Researcher: The target is the bacterial ribonuclease VapC: MLAIDTNLIVRYLTGDHPQQSQRARVLIDGQPVFVAKTVMLEVEWVLRSAYEHDPADVRRALRAFAGLPSVTIEDGSVVAAALDLAERGMDFADALHLCTSAHCEGFASFDRRFVTTAKAAGYQHVREA

The starting binder is a nanobody, numbered sequentially along its chain: EVQLLESGGGEVQPGGSLRLSCAASGFTFSKYNMSWYRQAPGKQREWVSTIARRRVTNYAESVKGRFTISRDNAKNTLYLQMSSLRAEDTAVYYCAKDNNMLDAEDGGGELYWGQGTLVTVKP

Predicted structure:
Amino acid sequence: MLAIDTNLIVRYLTGDHPQQSQRARVLIDGQPVFVAKTVMLEVEWVLRSAYEHDPADVRRALRAFAGLPSVTIEDGSVVAAALDLAERGMDFADALHLCTSAHCEGFASFDRRFVTTAKAAGYQHVREA
Amino acid sequence: EVQLLESGGGEVQPGGSLRLSCAASGFTFSKYNMSWYRQAPGKQREWVSTIARRRVTNYAESVKGRFTISRDNAKNTLYLQMSSLRAEDTAVYYCAKDNNMLDAEDGGGELYWGQGTLVTVKP
């Protein structure tokens, strides 16, 4: 499998550079590719911040991308769970941090809104710091 | 119906400047990537520049540093500021509506073209 970076995925999804976007499509559609969790996190941030896409549209694009037959995501079930939490209103980065830490005895945060949202979603090991 | 109307073409000396405009209608302008393409006589149409929803811009290497793409979403207008023009920039310049690739059903969608505006850089 070939590991791919954030910019390849952004070019694939946005189509905003015809030369690089076409090369990204040939590469990603044409062979097995691997995507790290941190790359998925960065893609979400780039599309939401630099491109100013609505978060719901970004999540839909990420789900569609992760579902491509050629694409393997590091810990794909963890990323999928994070997308589900984000759909319920949690920031995607927070959701991914929480879902990645399921093996830990607890998760501490200064963000009271995050703690409340996490507990409401069934993550009871989250607590205020 | 999608309509794209380019203007601002003309003759210019080498090293000169021109500003192209493209008036857009028939779609929600602010939701789409917008592009400029050009076609020199006897050549294939080539990509010049793309501007995404806001300030994200990309340029072909041959025009980088000389051309600036911009948009005014309130006026539904796309612009191309061309400076340091060379004879090789002589072409018909086309405004294009791109489809946004974030829509998985619309991935790789068709470009919609205007009629073009001629730019001639004298030898």

Modeller: Every structure and binding outcome here is computed by a prediction model, not measured.

Researcher: How does p.Arg53Met/p.Leu102Met affect recognition of the target?

Modeller: Predicted recognition suffers badly. In the starting binder, CDR2's Arg53 hydrogen-bonds to target His53, and CDR3's Leu102 rests against target Leu47, His53 and Ala61. Methionine offers neither arginine's hydrogen-bond donors nor leucine's branched shape, but without a reliable placement for the variant, either could matter.

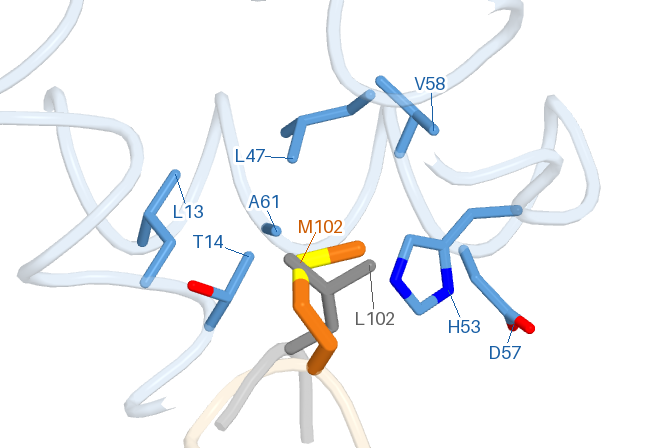
The p.Leu102Met site, with the old side chain gray, the new one orange, and target residues including Leu47, His53 and Ala61 blue. Here and below, any dashes link polar atoms that lie close in one sampled model; the text follows the consensus of the predictions, so the two can differ.

Researcher: Does p.Ala52Tyr/p.Arg53Leu/p.Asn58Lys strengthen or weaken the complex?

Modeller: It greatly weakens the predicted complex, leaving its arrangement uncertain. The incumbent's Ala52 lies against target Tyr51, and its Asn58 hydrogen-bonds to target Asp16. Crowding or lost hydrogen bonds along CDR2 could be responsible.

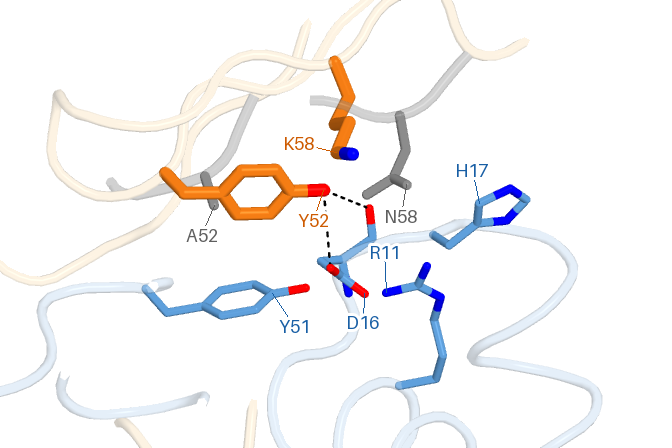
Substitutions p.Ala52Tyr/p.Asn58Lys with target Asp16, His17 and Tyr51.

Researcher: Does the binder attach better after p.Val56Thr/p.Met101Val?

Modeller: No, it is predicted to attach far less well, with no dependable position. Binder Val56 and Met101 normally touch target Tyr51 and Leu13 respectively. Making one polar and shortening the other may erode hydrophobic packing.

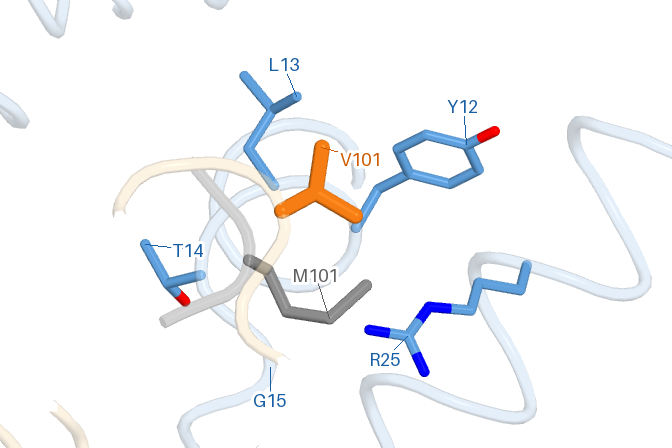
Substitution p.Met101Val with target Tyr12, Leu13 and Thr14.

Researcher: What does p.Asn58His/p.Asn100Ser do to recognition?

Modeller: Predicted recognition improves, and this becomes the incumbent. Binder His58 keeps one of asparagine's hydrogen bonds to target Asp16 and lies against both Asp16 and His17. In CDR3, Ser100 grazes target Thr14, where asparagine had no stable contact. A ring that also hydrogen-bonds may suit this target loop, though neither substitution is isolated and other contacts shift too.

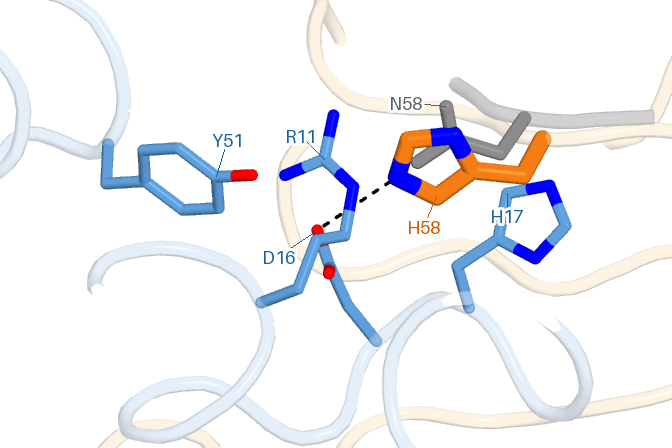
Substitution p.Asn58His with target Asp16 and His17.

Researcher: Is the complex stronger or weaker with p.Ala52Lys/p.Arg53His?

Modeller: Much weaker in the prediction, with no trustworthy geometry. Lysine may be too long for alanine's place against target Tyr51, and histidine may miss the hydrogen bonds binder Arg53 makes to target His53 and the Tyr51 backbone.

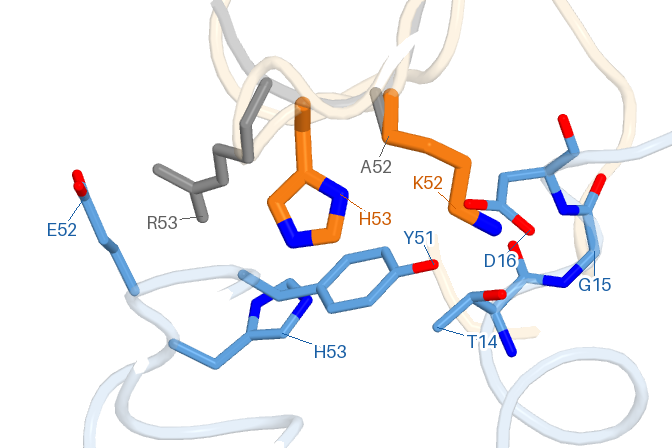
Substitutions p.Ala52Lys/p.Arg53His overlaid on the incumbent's pose, with target Tyr51, Glu52 and His53.

Researcher: Is attachment better with p.Asn33His/p.Leu102Tyr?

Modeller: No, predicted attachment is far poorer, and the binder cannot be placed reliably. CDR1's Asn33 hydrogen-bonds to the backbone of target Thr14, while binder Leu102 nestles among target Leu13, Leu47, Val58 and Ala61. Rings may fit poorly at either site.

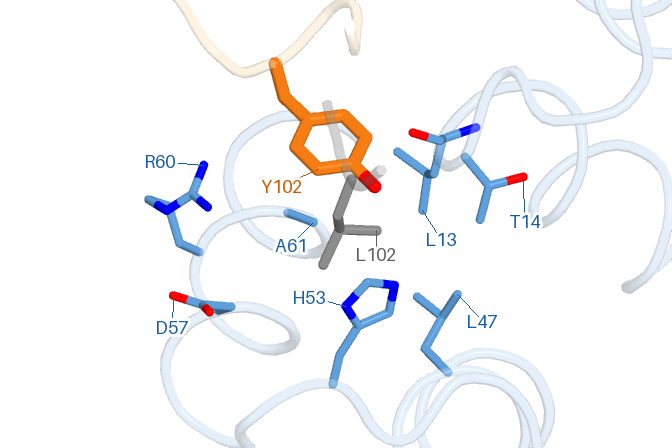
Substitution p.Leu102Tyr overlaid on the incumbent's pose, with target Leu13, Leu47 and Ala61.

Researcher: How does recognition respond to p.Arg53Ser/p.Asp98Asn/p.Gly109Phe?

Modeller: It improves in the model, so all three carry forward. Binder Ser53 trades arginine's hydrogen bonds for one to the backbone of target Ala50, and touches Tyr51 and Glu52. A short hydroxyl side chain may suit that helix end. At two previously unengaged CDR3 positions, Asn98 brushes target Gly15 and Phe109 finds no steady partner. Binder Lys31 also gains a salt bridge to target Asp57, so the credit is uncertain.

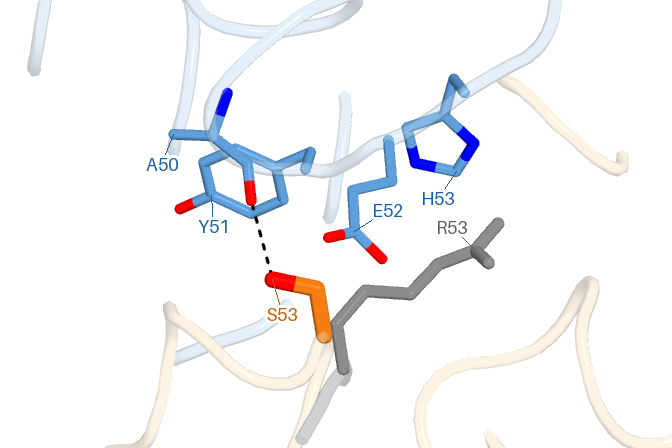
Substitution p.Arg53Ser with target Ala50, Tyr51 and Glu52.

Researcher: Does p.Ala52Pro/p.Asn99Ser strengthen or weaken the complex?

Modeller: It sharply weakens the modelled complex, and no clear binding mode emerges. Binder Asn99 only skims target Thr14, so I suspect proline, which could distort the CDR2 backbone beside target Tyr51.

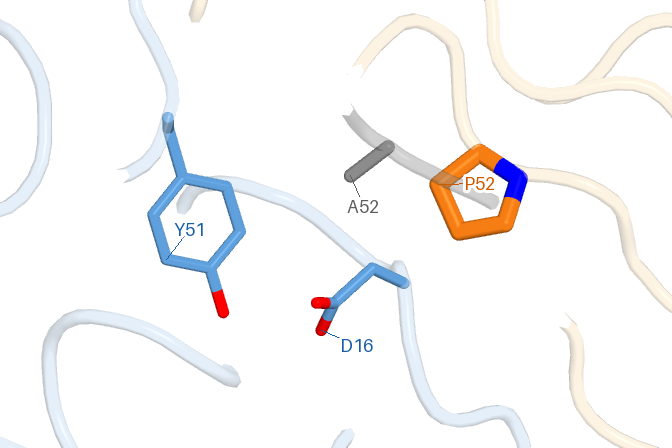
Substitution p.Ala52Pro with target Asp16 and Tyr51.

Researcher: Does the binder hold on better after p.Thr50Arg/p.Val56Trp?

Modeller: No, its predicted hold is much worse and its position unresolved. The incumbent's Thr50 sits against target Asp16, and its Val56 against target Ala50 and Tyr51. Both CDR2 replacements are considerably larger and may not fit.

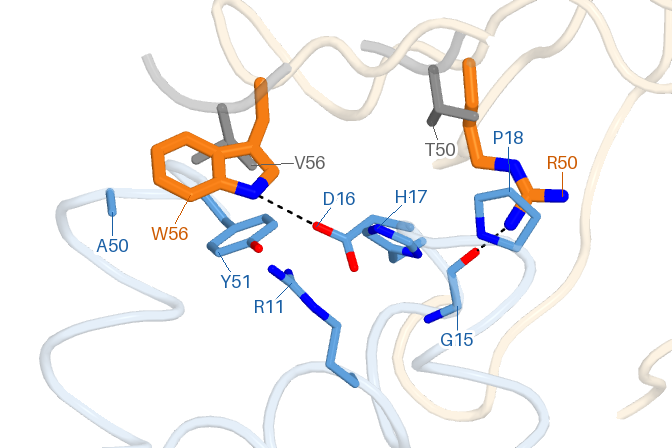
Substitutions p.Thr50Arg/p.Val56Trp with target Asp16, Ala50 and Tyr51.

Researcher: What is the effect of p.Arg55Met/p.His58Ile on recognition?

Modeller: Predicted recognition suffers. Binder Met55 settles against target Ala50 and Glu52, which arginine only grazed. Binder Ile58 still touches target Asp16 and His17, but its side chain cannot hydrogen-bond. That loss may outweigh both the added packing and a new bond from binder Thr50 to the Asp16 backbone.

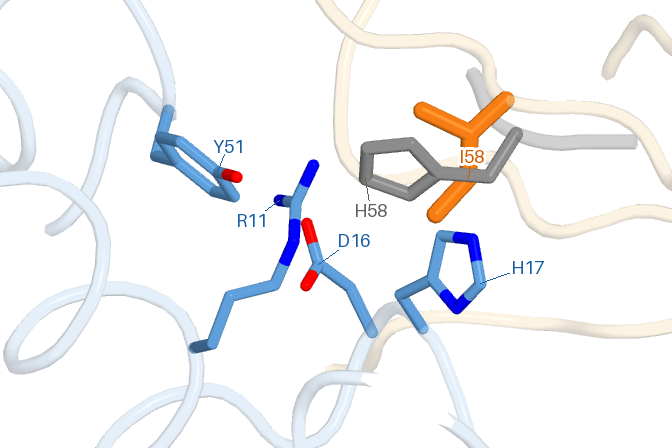
Substitution p.His58Ile with target Asp16 and His17.

Researcher: Does p.Asn33Arg/p.Ser53Trp/p.Met101Tyr give better attachment?

Modeller: No, computed attachment is far worse, without a credible placement. Binder Asn33 and Ser53 both hydrogen-bond to the target's backbone, and bulky replacements may prevent that approach. Tyrosine also brings a hydroxyl to where binder Met101 meets the largely nonpolar target Tyr12, Leu13 and Ala64.

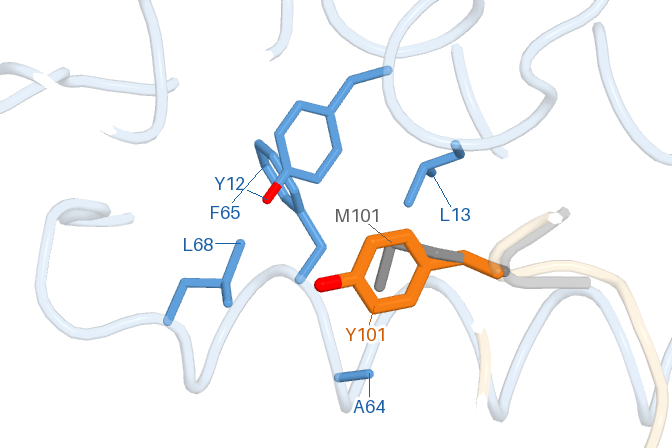
Substitution p.Met101Tyr with target Tyr12, Leu13 and Ala64.

Researcher: How does p.Lys31His/p.His58Arg change recognition?

Modeller: Recognition is predicted to decline. Binder His31 loses lysine's salt bridge to target Asp57. Binder Arg58 forms one with target Asp16 and hydrogen-bonds to Tyr51, but approaches the target's positive Arg11. Repulsion, the lost bridge or both may outweigh the gains.

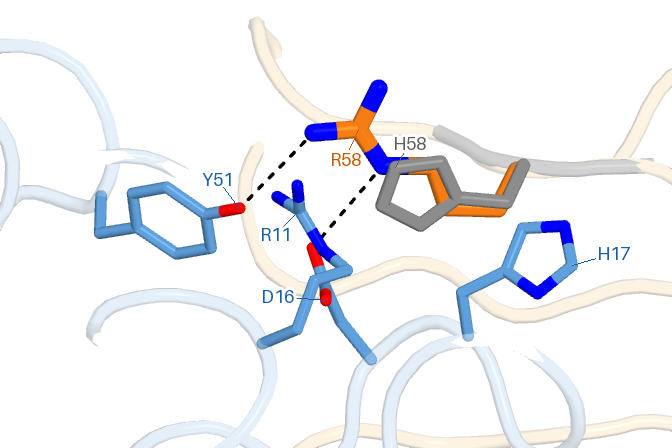
Substitution p.His58Arg with target Arg11, Asp16 and Tyr51.

Researcher: Does p.Ser53Ala/p.Asn99Ile tighten or loosen the complex?

Modeller: It loosens the predicted complex. Binder Ala53 still touches target Tyr51 but loses the Ala50 hydrogen bond and Glu52 contact, while binder Ile99 gives up a faint contact with target Thr14. That suggests serine's hydroxyl matters, without isolating it.

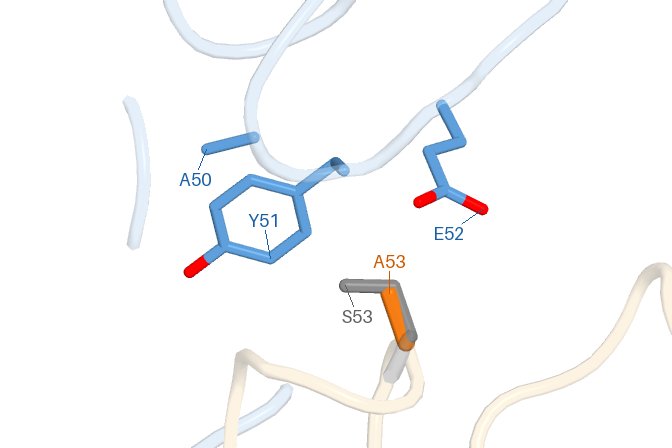
Substitution p.Ser53Ala with target Ala50, Tyr51 and Glu52.

Researcher: Does the binder attach better with p.Thr50Asn/p.Asn99Tyr?

Modeller: No, it is expected to attach far less well. Yet binder Asn50 adds a hydrogen bond to the backbone of target Asp16, and binder Tyr99 now leans on target Gly15. Although binder Leu102 loses target Val58, the contacts do not explain so large a drop.

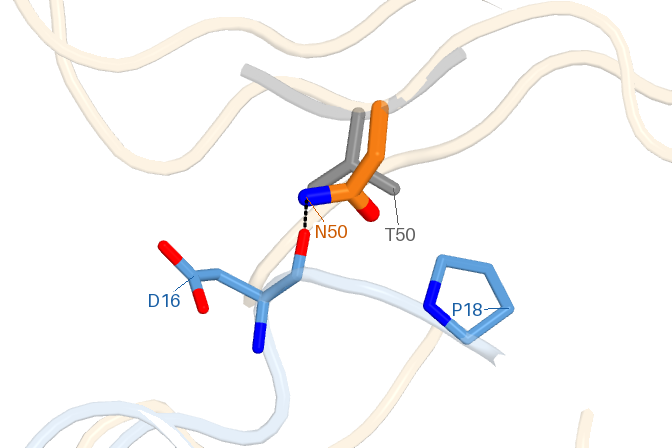
Substitution p.Thr50Asn with target Asp16 and Pro18.

Researcher: What happens to recognition with p.Ser53Asp/p.Leu102Val?

Modeller: Modelled recognition falls steeply. Binder Asp53 loses serine's contacts and puts negative charge beside target Glu52, probably repelling it. The shorter Val102 stays in its pocket but no longer reaches target Thr14 or Val58, which may add to the cost.

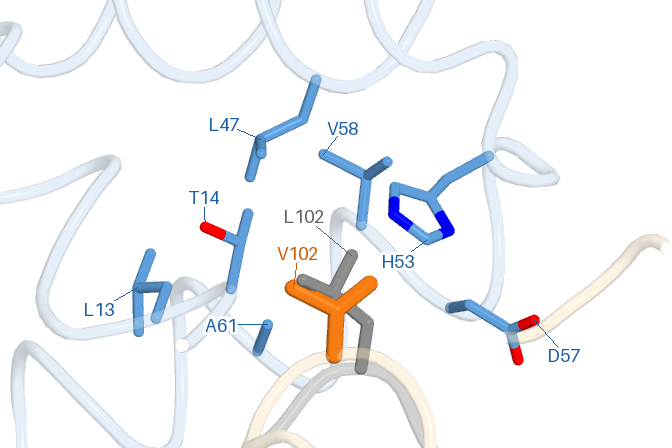
Substitution p.Leu102Val with target Thr14, Leu47 and Val58.

Researcher: Does p.Met101Trp/p.Asp103Thr strengthen or weaken the complex?

Modeller: It strengthens the predicted complex and becomes the incumbent. Binder Trp101 keeps methionine's contacts with target Tyr12, Leu13 and Ala64, and extends to Phe65 and Leu68. Binder Thr103 just brushes target Arg60, where aspartate had no steady partner. Broader coverage of the hydrophobic patch is the likelier explanation, though removing the charge could contribute.

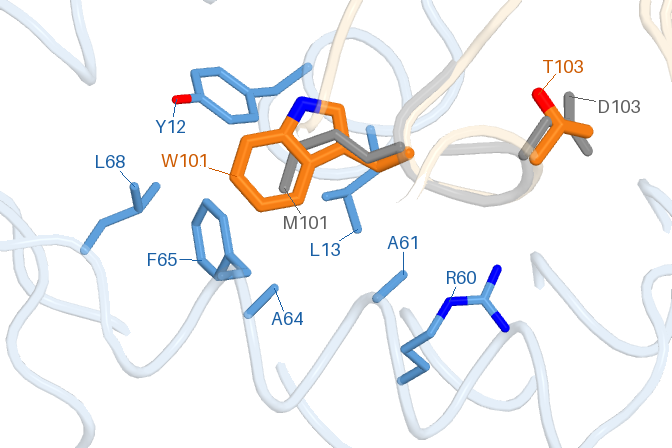
Substitutions p.Met101Trp/p.Asp103Thr with target Tyr12, Arg60, Phe65 and Leu68.

Researcher: Is attachment better after p.Val56Thr/p.Ser100Leu/p.Leu102Tyr?

Modeller: No, predicted attachment is much poorer, with no convincing arrangement. Tyrosine may overfill the pocket around binder Leu102, leucine may crowd target Thr14 where serine fits, and threonine adds polarity against target Ala50 and Tyr51.

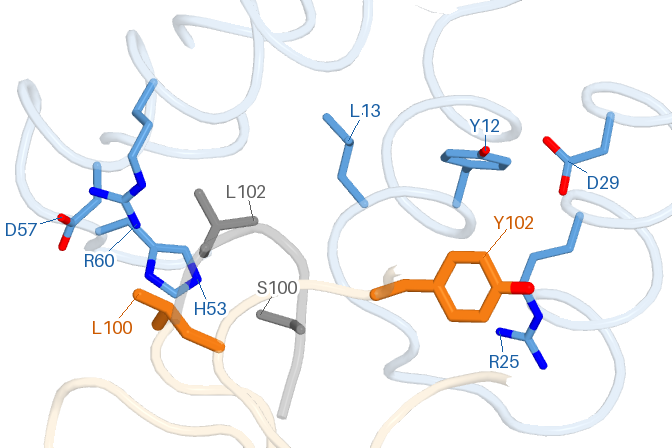
Substitutions p.Ser100Leu/p.Leu102Tyr overlaid on the incumbent's pose, with target Leu13, His53 and Asp57.

Researcher: How does p.Ser53Lys/p.Leu102Gly affect recognition?

Modeller: It suffers greatly in the prediction. Binder Lys53 touches target Tyr51 and Glu52 but lacks the Ala50 hydrogen bond. Gly102 makes only backbone hydrogen bonds, to target Leu13 and Arg25. Binder Trp101 leaves target Tyr12 and picks up Leu47 and His53, apparently a poor replacement for leucine's packing.

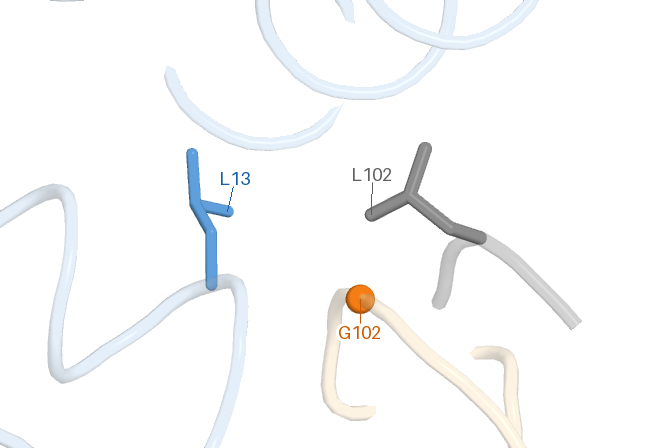
Substitution p.Leu102Gly with target Leu13, the incumbent overlaid on the variant's pose.

Researcher: Which design is best overall?

Modeller: The incumbent carrying p.Arg53Ser/p.Asn58His/p.Asp98Asn/p.Asn100Ser/p.Met101Trp/p.Asp103Thr/p.Gly109Phe. It is predicted to bind far better than the start, with a confidently modelled interface.

Its sequence is: EVQLLESGGGEVQPGGSLRLSCAASGFTFSKYNMSWYRQAPGKQREWVSTIASRRVTHYAESVKGRFTISRDNAKNTLYLQMSSLRAEDTAVYYCAKNNSWLTAEDGGFELYWGQGTLVTVKP

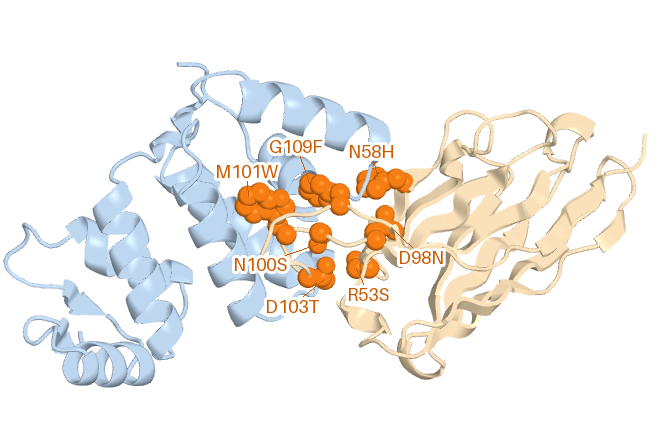
The final complex, with the target pale blue, the binder pale orange and side chains that differ from the start as orange spheres.

Researcher: What does this target want from a binder?

Modeller: The predictions favor two hydrophobic CDR3 anchors: Trp101 across target Tyr12, Leu13, Ala64, Phe65 and Leu68, and Leu102 in the pocket around target Leu47, Val58 and Ala61. They also favor compact hydrogen-bonding side chains, with binder Asn33 and Ser53 meeting the target backbone at Thr14 and Ala50, and binder His58 meeting target Asp16. The binder's small Thr50, Ala52 and Val56 supply close packing, while its Lys31 and Arg54 pair with target Asp57 and Glu52.

Since the substitutions come in groups, the rules for single positions are inferences. On the binder, the predictions argue against bulk at 33, 50, 52 and 56, proline at 52, negative charge at 53, a nonpolar or strongly basic residue at 58, and exchanging Leu102 for something larger or smaller.